# Side-chain swaps in a nanobody against 3-isopropylmalate dehydratase

The target is the small subunit of 3-isopropylmalate dehydratase from Anaeromyxobacter dehalogenans.

Target sequence: MEPIRVIESRTVVLPRENVDTDQIIPARFLKVTDKKGLGKALFSDWRYAADGAPRPDFVMNRPEAQGCSILVAGDNFGCGSSREHAPWALVDAGVRAVISTRIADIFRNNALKNGLVPVVLDAASHAKLLAAPGASVRVDVEAQTVTLPDGSTAQFPLDGFARYCLLNGVDELGFLLAQEADIAAFEGGRR

Starting nanobody, numbered sequentially rather than by an antibody scheme: EVQLLESGGGLVQPGGSLRLSCAASGFTISRYFMSWVRQAPGKGPEWVSGISFLGGYTYYARSVKGRFTISRDNSKNTLYLQMNSLRAEDTAVYYCARSNSFIETLDGGGGYDYRGQGTLVTVSS

Structure prediction before any mutation:
Amino acid sequence: MEPIRVIESRTVVLPRENVDTDQIIPARFLKVTDKKGLGKALFSDWRYAADGAPRPDFVMNRPEAQGCSILVAGDNFGCGSSREHAPWALVDAGVRAVISTRIADIFRNNALKNGLVPVVLDAASHAKLLAAPGASVRVDVEAQTVTLPDGSTAQFPLDGFARYCLLNGVDELGFLLAQEADIAAFEGGRR
Amino acid sequence: EVQLLESGGGLVQPGGSLRLSCAASGFTISRYFMSWVRQAPGKGPEWVSGISFLGGYTYYARSVKGRFTISRDNSKNTLYLQMNSLRAEDTAVYYCARSNSFIETLDGGGGYDYRGQGTLVTVSS
């Protein structure tokens, strides 16, 4: 997993509340064991017509969404049953951060394991993002801040273990191996 | 129509300086992460430098840090690259590029969705 310190992107705004894991990645894709190509399945029931053609009015199918790595969603994103395929599909589609007012715990933990940054903002800051689709936003994992389009900053929670893993590009096994080197190595001016 | 038009390249001696410009039309650069990418003869593209949409953050490849300075003038819809202390290995076609995002990793910049035709910089004694 590549280390991630900063994500700066124009946003894609999906202003739906209670987006569940079935909507993120439909159950028919859960047989896939390879993460590659799963991004085409992301939001499949909303993205595609019955004949497989992309729906032109779905936000992620629009030309201005190309290469965007920040998704702004409504409240309670990632609810429903546990599906590790959901963050896999988001990451393969190029999403690196999801911003909401609430992100379901199971989804949040699965996202962190896959280098997808779950950003929970206060309602006022989140409302600014909903009102400004396509505006540029900067997520700073090290500082745990979001720079909003108006230049103001908002803070988001990120536990120390998750922050360490994102900044260093390591998973749980990599962290356990690094514990033998002790905490001083992490503070010792490593890049 | 989206266009990026690079200029300012040329022949320069080692240790010299050049300033590249990139005039953008068909879009407003202030809404994008902007980059310089270079391609030396016979090699693949190499990301050189990037600047945030806010203008407050600049990023440099390790090979050019301290020698090159990226800047933008959003009122003129123009991106710049000041290149100082030029070396033979800086010889390349330099491209201006835009993207919707930048993810800071070990190597810097992400992909881009559009680039110009480039301007040639030759550093030769």

All structures and binding outcomes here are model predictions, and experiments might show otherwise.

## E104->W

With E104->W in CDR3, does the binder become less sticky toward the target?

Prediction: Yes, less sticky. Neither version is placed reliably on the target, so contacts cannot explain why a bulky indole fares worse than glutamate. The starting design remains the current lead.

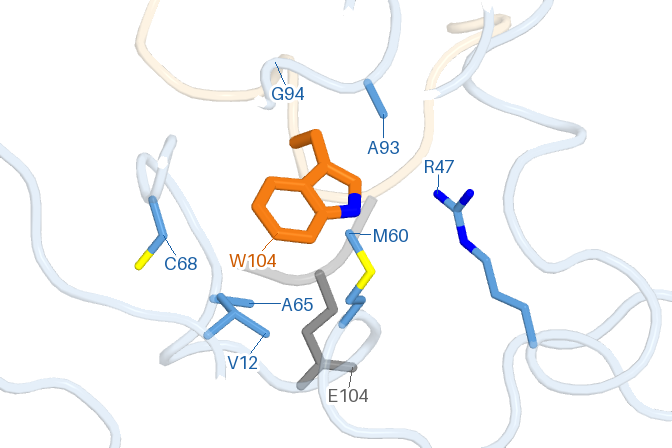
E104->W near target V12, R47 and M60, with the old binder laid onto the new pose (old side chain gray, new orange, target residues blue). Dashes in these pictures mark polar contacts in a single prediction; the discussion ignores those that don't recur across predictions.

## I29->F, L106->E and G111->Y

Were the binder to carry I29->F in CDR1, plus L106->E and G111->Y in CDR3, how would it fare?

Prediction: Likely better, and all three swaps are carried forward. The binder now settles into a credible pose, although none of the new residues touches the target consistently. They may help shape the loops, but their contributions cannot be separated.

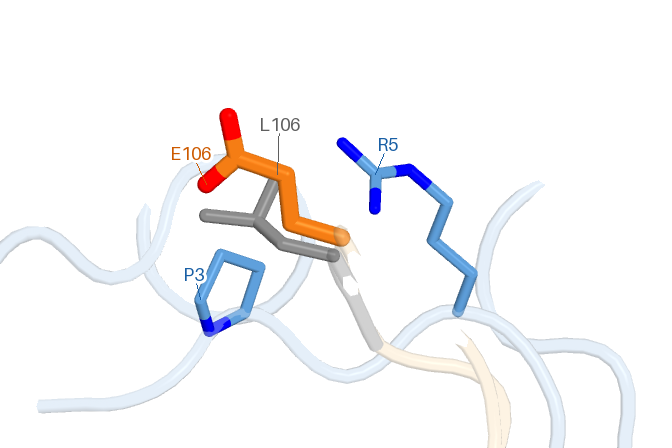
L106->E beside target P3 and R5.

## T105->H

Does T105->H in CDR3 make the association less stable?

Prediction: No, stability is about the same. Both threonine and histidine hydrogen-bond to target loop residue E2 and rest against it. Histidine also reaches target P3, and binder S101 gains a hydrogen bond to target S69, but the additions bring no clear benefit. The current lead keeps T105.

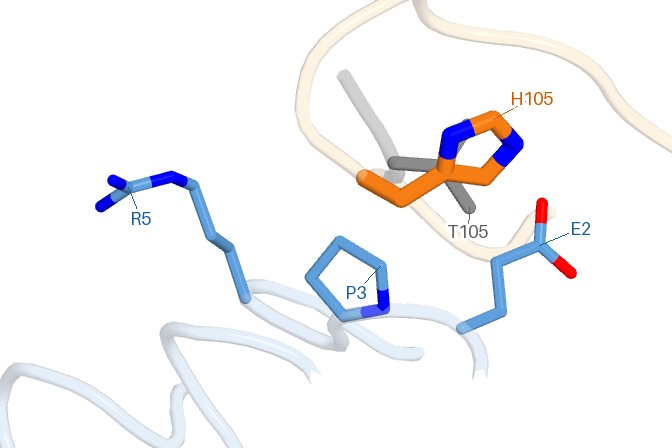
T105->H with target E2, P3 and R5.

## F53->A and S101->F

Is it correct that a variant with F53->A in CDR2 and S101->F in CDR3 outperforms the current lead?

Prediction: Incorrect; it underperforms by a wide margin and is dropped. In the current lead, F53 lies against target S136, while S101 touches target S9 and hydrogen-bonds to the backbone of target G67. The variant has no dependable pose. Removing one ring may leave a gap, and adding the other may crowd a polar spot.

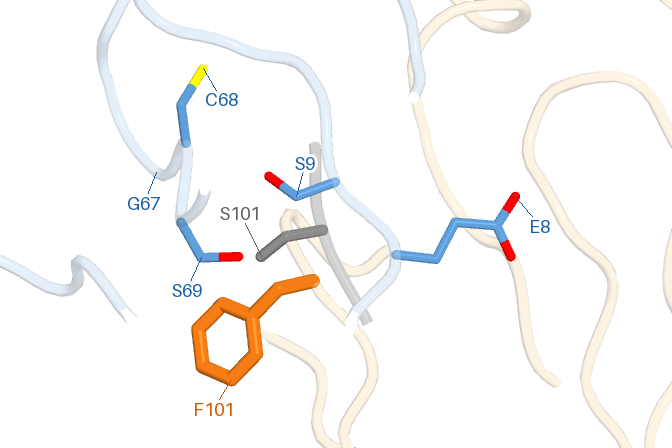
S101->F among target E8, S9, G67, C68 and S69.

## Y32->S

Before Y32->S in CDR1 goes on the order sheet, does it hurt binding?

Prediction: Yes, binding suffers badly, so Y32 stays. The tyrosine both leans on target strand residue R10 and hydrogen-bonds to it. Serine keeps a hydroxyl, yet the binder's placement becomes uncertain, suggesting that the ring's surface and reach matter.

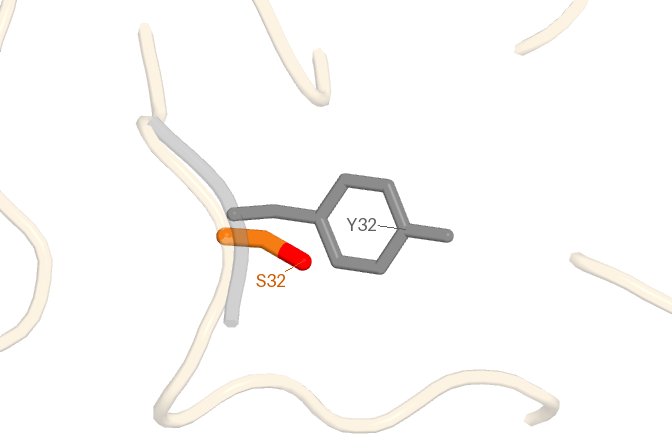
Y32->S, with the old binder laid onto the new pose and no target residue near enough to draw.

## F33->K

Does F33->K in CDR1 weaken or strengthen the binder's grip?

Prediction: It weakens it greatly, and F33 is retained. Phenylalanine packs against target E8. Lysine might seem a natural partner for that glutamate, but no convincing complex emerges. A flat packing surface probably serves better here than a flexible chain with a complementary charge.

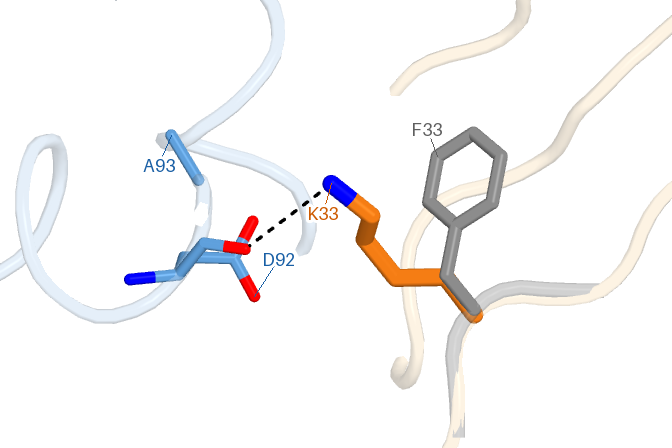
F33->K near target D92 and A93, with the old binder overlaid on the new pose.

## Y32->R

With Y32->R, does the binder become less sticky?

Prediction: Yes, less sticky, and the current lead stands. Tyrosine's packing and hydrogen bond with target R10 give way to an unresolved binding mode. Arginine has the length that serine lacks, but it would bring positive charge toward another arginine, a plausible reason for the decline.

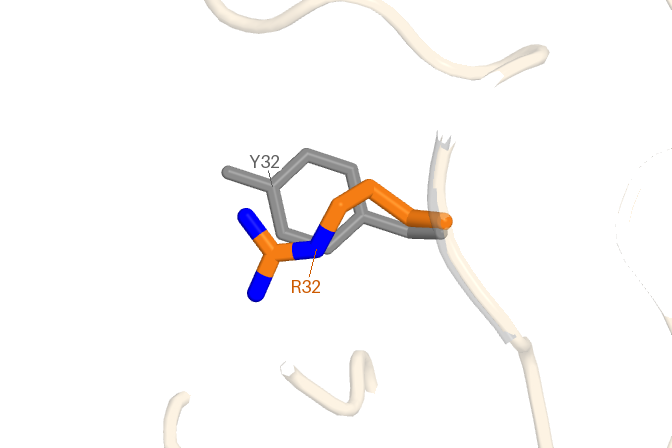
Y32->R, with the old binder overlaid on the new pose and no target residue within drawing distance.

## R31->D and S52->G

Were the binder to carry R31->D in CDR1 and S52->G in CDR2, how would it compare with the current lead?

Prediction: Likely better, and this variant takes over. Binder R31 sits near the like charge of target R10; aspartate removes that pairing and hydrogen-bonds through its backbone to target S136. Position 52 only grazes target E8, before and after. Binder S101 also trades its hydrogen bond with the backbone of target G67 for one with target S69. Charge relief is a tempting explanation, but this pair alone cannot show which swap helps.

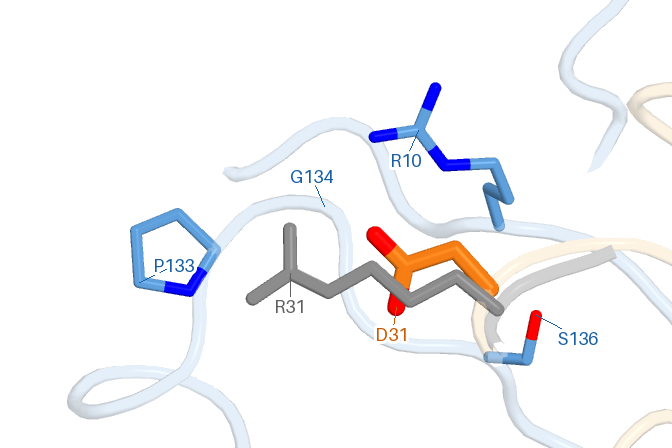
R31->D with target R10, P133, G134 and S136.

## Y57->S

Does Y57->S in CDR2 make the association less stable?

Prediction: Yes, far less stable, so Y57 remains. Tyrosine lies against target strand residue R138, whereas serine hydrogen-bonds to target E8 instead. Aromatic rings pack well against arginine, and the new bond apparently cannot repay that loss.

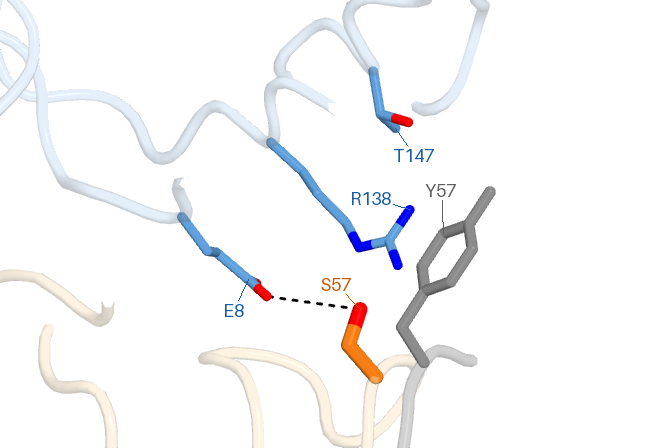
Y57->S with target E8, R138 and T147.

## D31->R

Is it correct that D31->R, restoring the CDR1 arginine, outperforms the current lead?

Prediction: Correct; it does, and becomes the current lead. The backbone hydrogen bond to target S136 survives, and arginine adds packing against target A135, which may outweigh its renewed closeness to target R10. This variant differs from the design before the paired swap only by S52->G, so the glycine earns the credit for the net gain, perhaps by letting neighbouring residues settle.

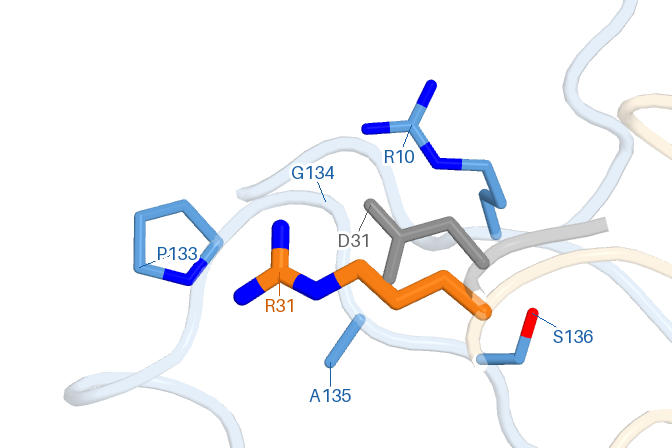
D31->R with target R10, G134, A135 and S136.

## E106->W

Before we order E106->W in CDR3, does it hurt binding?

Prediction: Yes, severely, and E106 is kept. Glutamate just brushes target P3. Tryptophan packs against target P3, R5 and L167 and hydrogen-bonds to the backbone of that leucine.

Elsewhere, binder F53 gains contact with target S9 and R10, but binder R31 leaves target A135 and S136 for R10, and binder Y32 loses its hydrogen bond to that arginine. The large ring seems to win local contacts by shifting the rest of the interface.

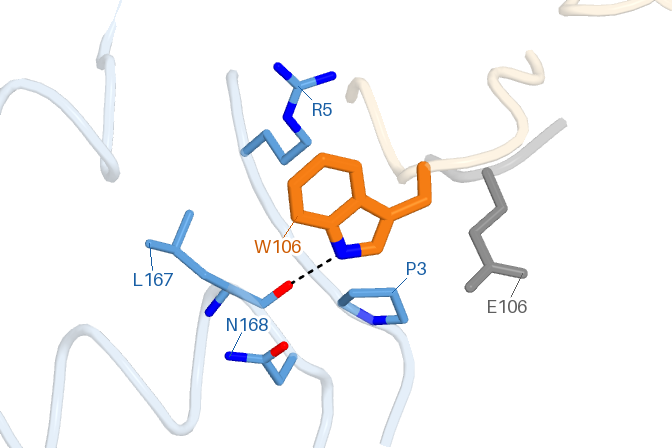
E106->W with target P3, R5, L167 and N168.

## F53->K and Y59->S

Do F53->K and Y59->S, both in CDR2, weaken or strengthen the grip?

Prediction: They weaken it sharply, and neither is adopted. In the current lead, F53 covers target S136, V137 and P149, and Y59 hydrogen-bonds to target R138. The variant cannot be positioned with confidence. Lysine may suit that partly nonpolar patch poorly, and serine may fall short of the arginine; either could be responsible.

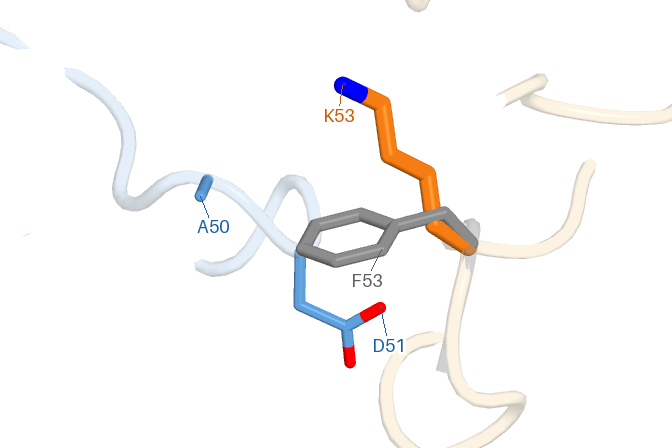
F53->K near target A50 and D51, with the old binder laid onto the new pose.

## Y32->W and S101->A

With Y32->W in CDR1 and S101->A in CDR3, does the binder become less sticky?

Prediction: Yes, much less sticky, so the current lead is unchanged. Tryptophan still meets target R10 and alanine still meets target S9, but the hydrogen bonds to target R10 and S69 disappear. Binder R31 also loses touch with target A135. Packing alone appears insufficient, though we cannot tell which hydroxyl matters more.

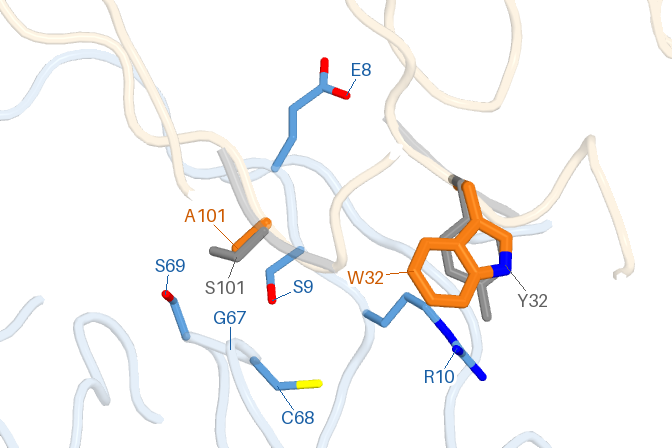
Y32->W and S101->A with target S9, R10, G67 and S69.

## F102->W and E104->V

Were CDR3 to carry F102->W and E104->V, how would the binder fare?

Prediction: Likely far worse, and both swaps are set aside. Binder F102 and E104 pair backbone to backbone with target E8 and V6, respectively, much like an added strand, and E104 also packs against that valine. The variant finds no reliable pose. Its backbone groups are still available, so the new side chains may disturb the fit that aligns them.

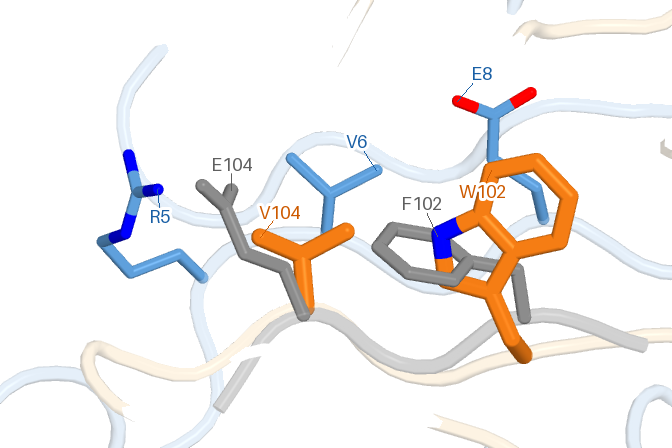
F102->W and E104->V with target R5, V6 and E8.

## L54->G

Does L54->G in CDR2 destabilize the association?

Prediction: Yes, it becomes less stable, and L54 stays. Leucine only skims target T147, P149 and G151; glycine makes no lasting contact. Binder F53 picks up target S9 and R10, binder R31 exchanges target A135 and S136 for a hydrogen bond to the backbone of target G134, and binder Y32 loses its bond to target R10. Leucine may therefore help hold its neighbours in place.

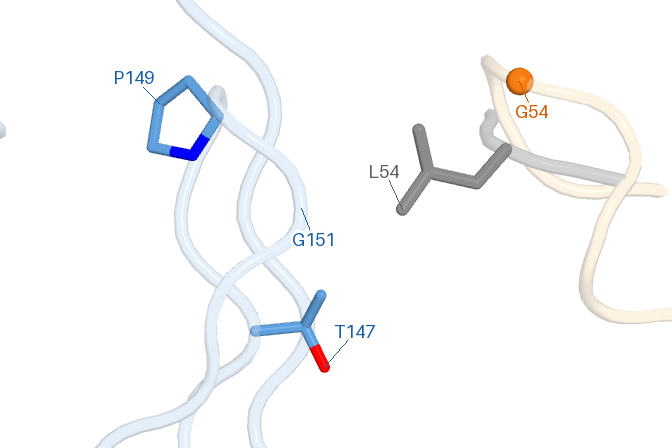
L54->G with target T147, P149 and G151.

## I103->Y

Is it correct that I103->Y in CDR3 outperforms the current lead?

Prediction: Incorrect; it falls far behind, and I103 is retained. Isoleucine nestles against target I7 and R96, while tyrosine leaves the pose in doubt. A longer ring with a polar tip probably fits poorly in the middle of the paired backbone segment.

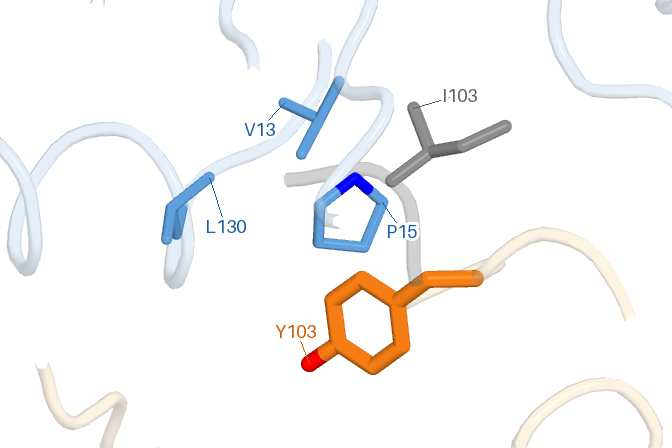
I103->Y near target V13, P15 and L130, with the old binder overlaid on the new pose.

## F53->R and N100->Q

Before F53->R in CDR2 and N100->Q in CDR3 go on the order sheet, do they hurt binding?

Prediction: Yes, binding suffers greatly, and neither is kept. Binder N100 hydrogen-bonds through its backbone to target S9 and R10, bonds to the backbone of target Q66, and touches target C68. Glutamine's extra methylene could upset that geometry, while arginine at 53 would bring charge to target S136, V137 and P149. With two swaps and no trustworthy pose, the cause stays open.

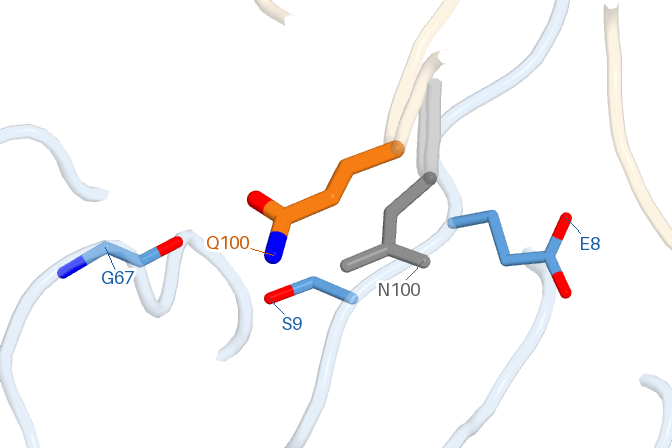
N100->Q near target E8, S9 and G67, with the old binder laid onto the new pose.

## G56->K

Does G56->K in CDR2 weaken or strengthen the grip?

Prediction: It strengthens it, and the swap is kept. Neither glycine nor lysine contacts the target persistently, although binder N100 gains packing against target G67. The effect may be indirect, and the contacts do not fully explain it.

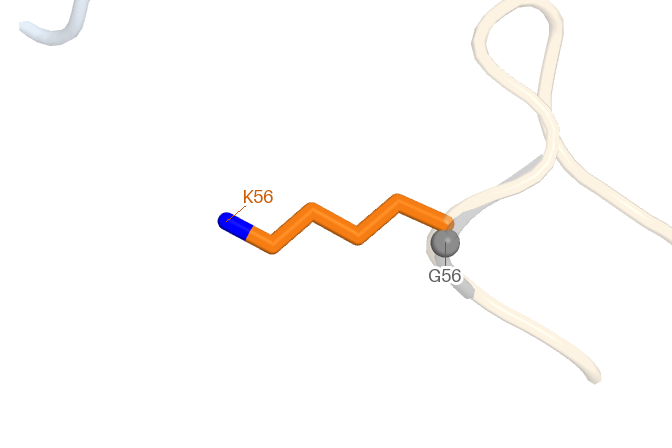
G56->K, with no target residue near enough to draw.

## What does this target want from a binder?

The best design overall carries I29->F, S52->G, G56->K, L106->E and G111->Y. It has a confidently modelled interface and is predicted to bind far better than the start.

Final sequence: EVQLLESGGGLVQPGGSLRLSCAASGFTFSRYFMSWVRQAPGKGPEWVSGIGFLGKYTYYARSVKGRFTISRDNSKNTLYLQMNSLRAEDTAVYYCARSNSFIETEDGGGYYDYRGQGTLVTVSS

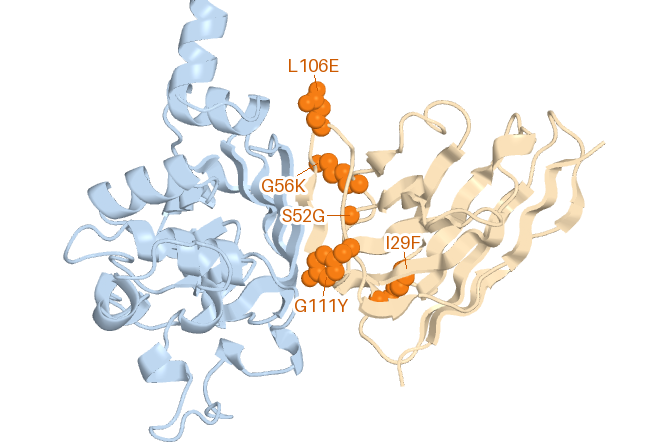
The final complex, with the target pale blue, the binder pale orange and side chains that differ from the start as orange spheres.

The predictions favor a CDR3 whose residues 100 to 104 run along the target strand from R5 to R10, joined by backbone hydrogen bonds. The preferred binder side chains are compact and polar at N100 and S101, phenylalanine at 102, branched and nonpolar at I103, and glutamate at 104. Position 105 accepts threonine or histidine, while E106 and Y111 end up against target P3 and G67.

Around that segment, they favor aromatics: binder Y32 against target R10, F33 against target E8, F53 over target S136, V137 and P149, and Y57 and Y59 at target R138. Binder R31, G52, L54 and K56 are favored in supporting roles.

They argue against replacing those aromatics with small or charged residues, and against bulky rings at binder positions 103, 104 and 106. Extra contacts or an appealing charge pairing do not by themselves improve predicted binding; what seems to count is how the whole interface fits.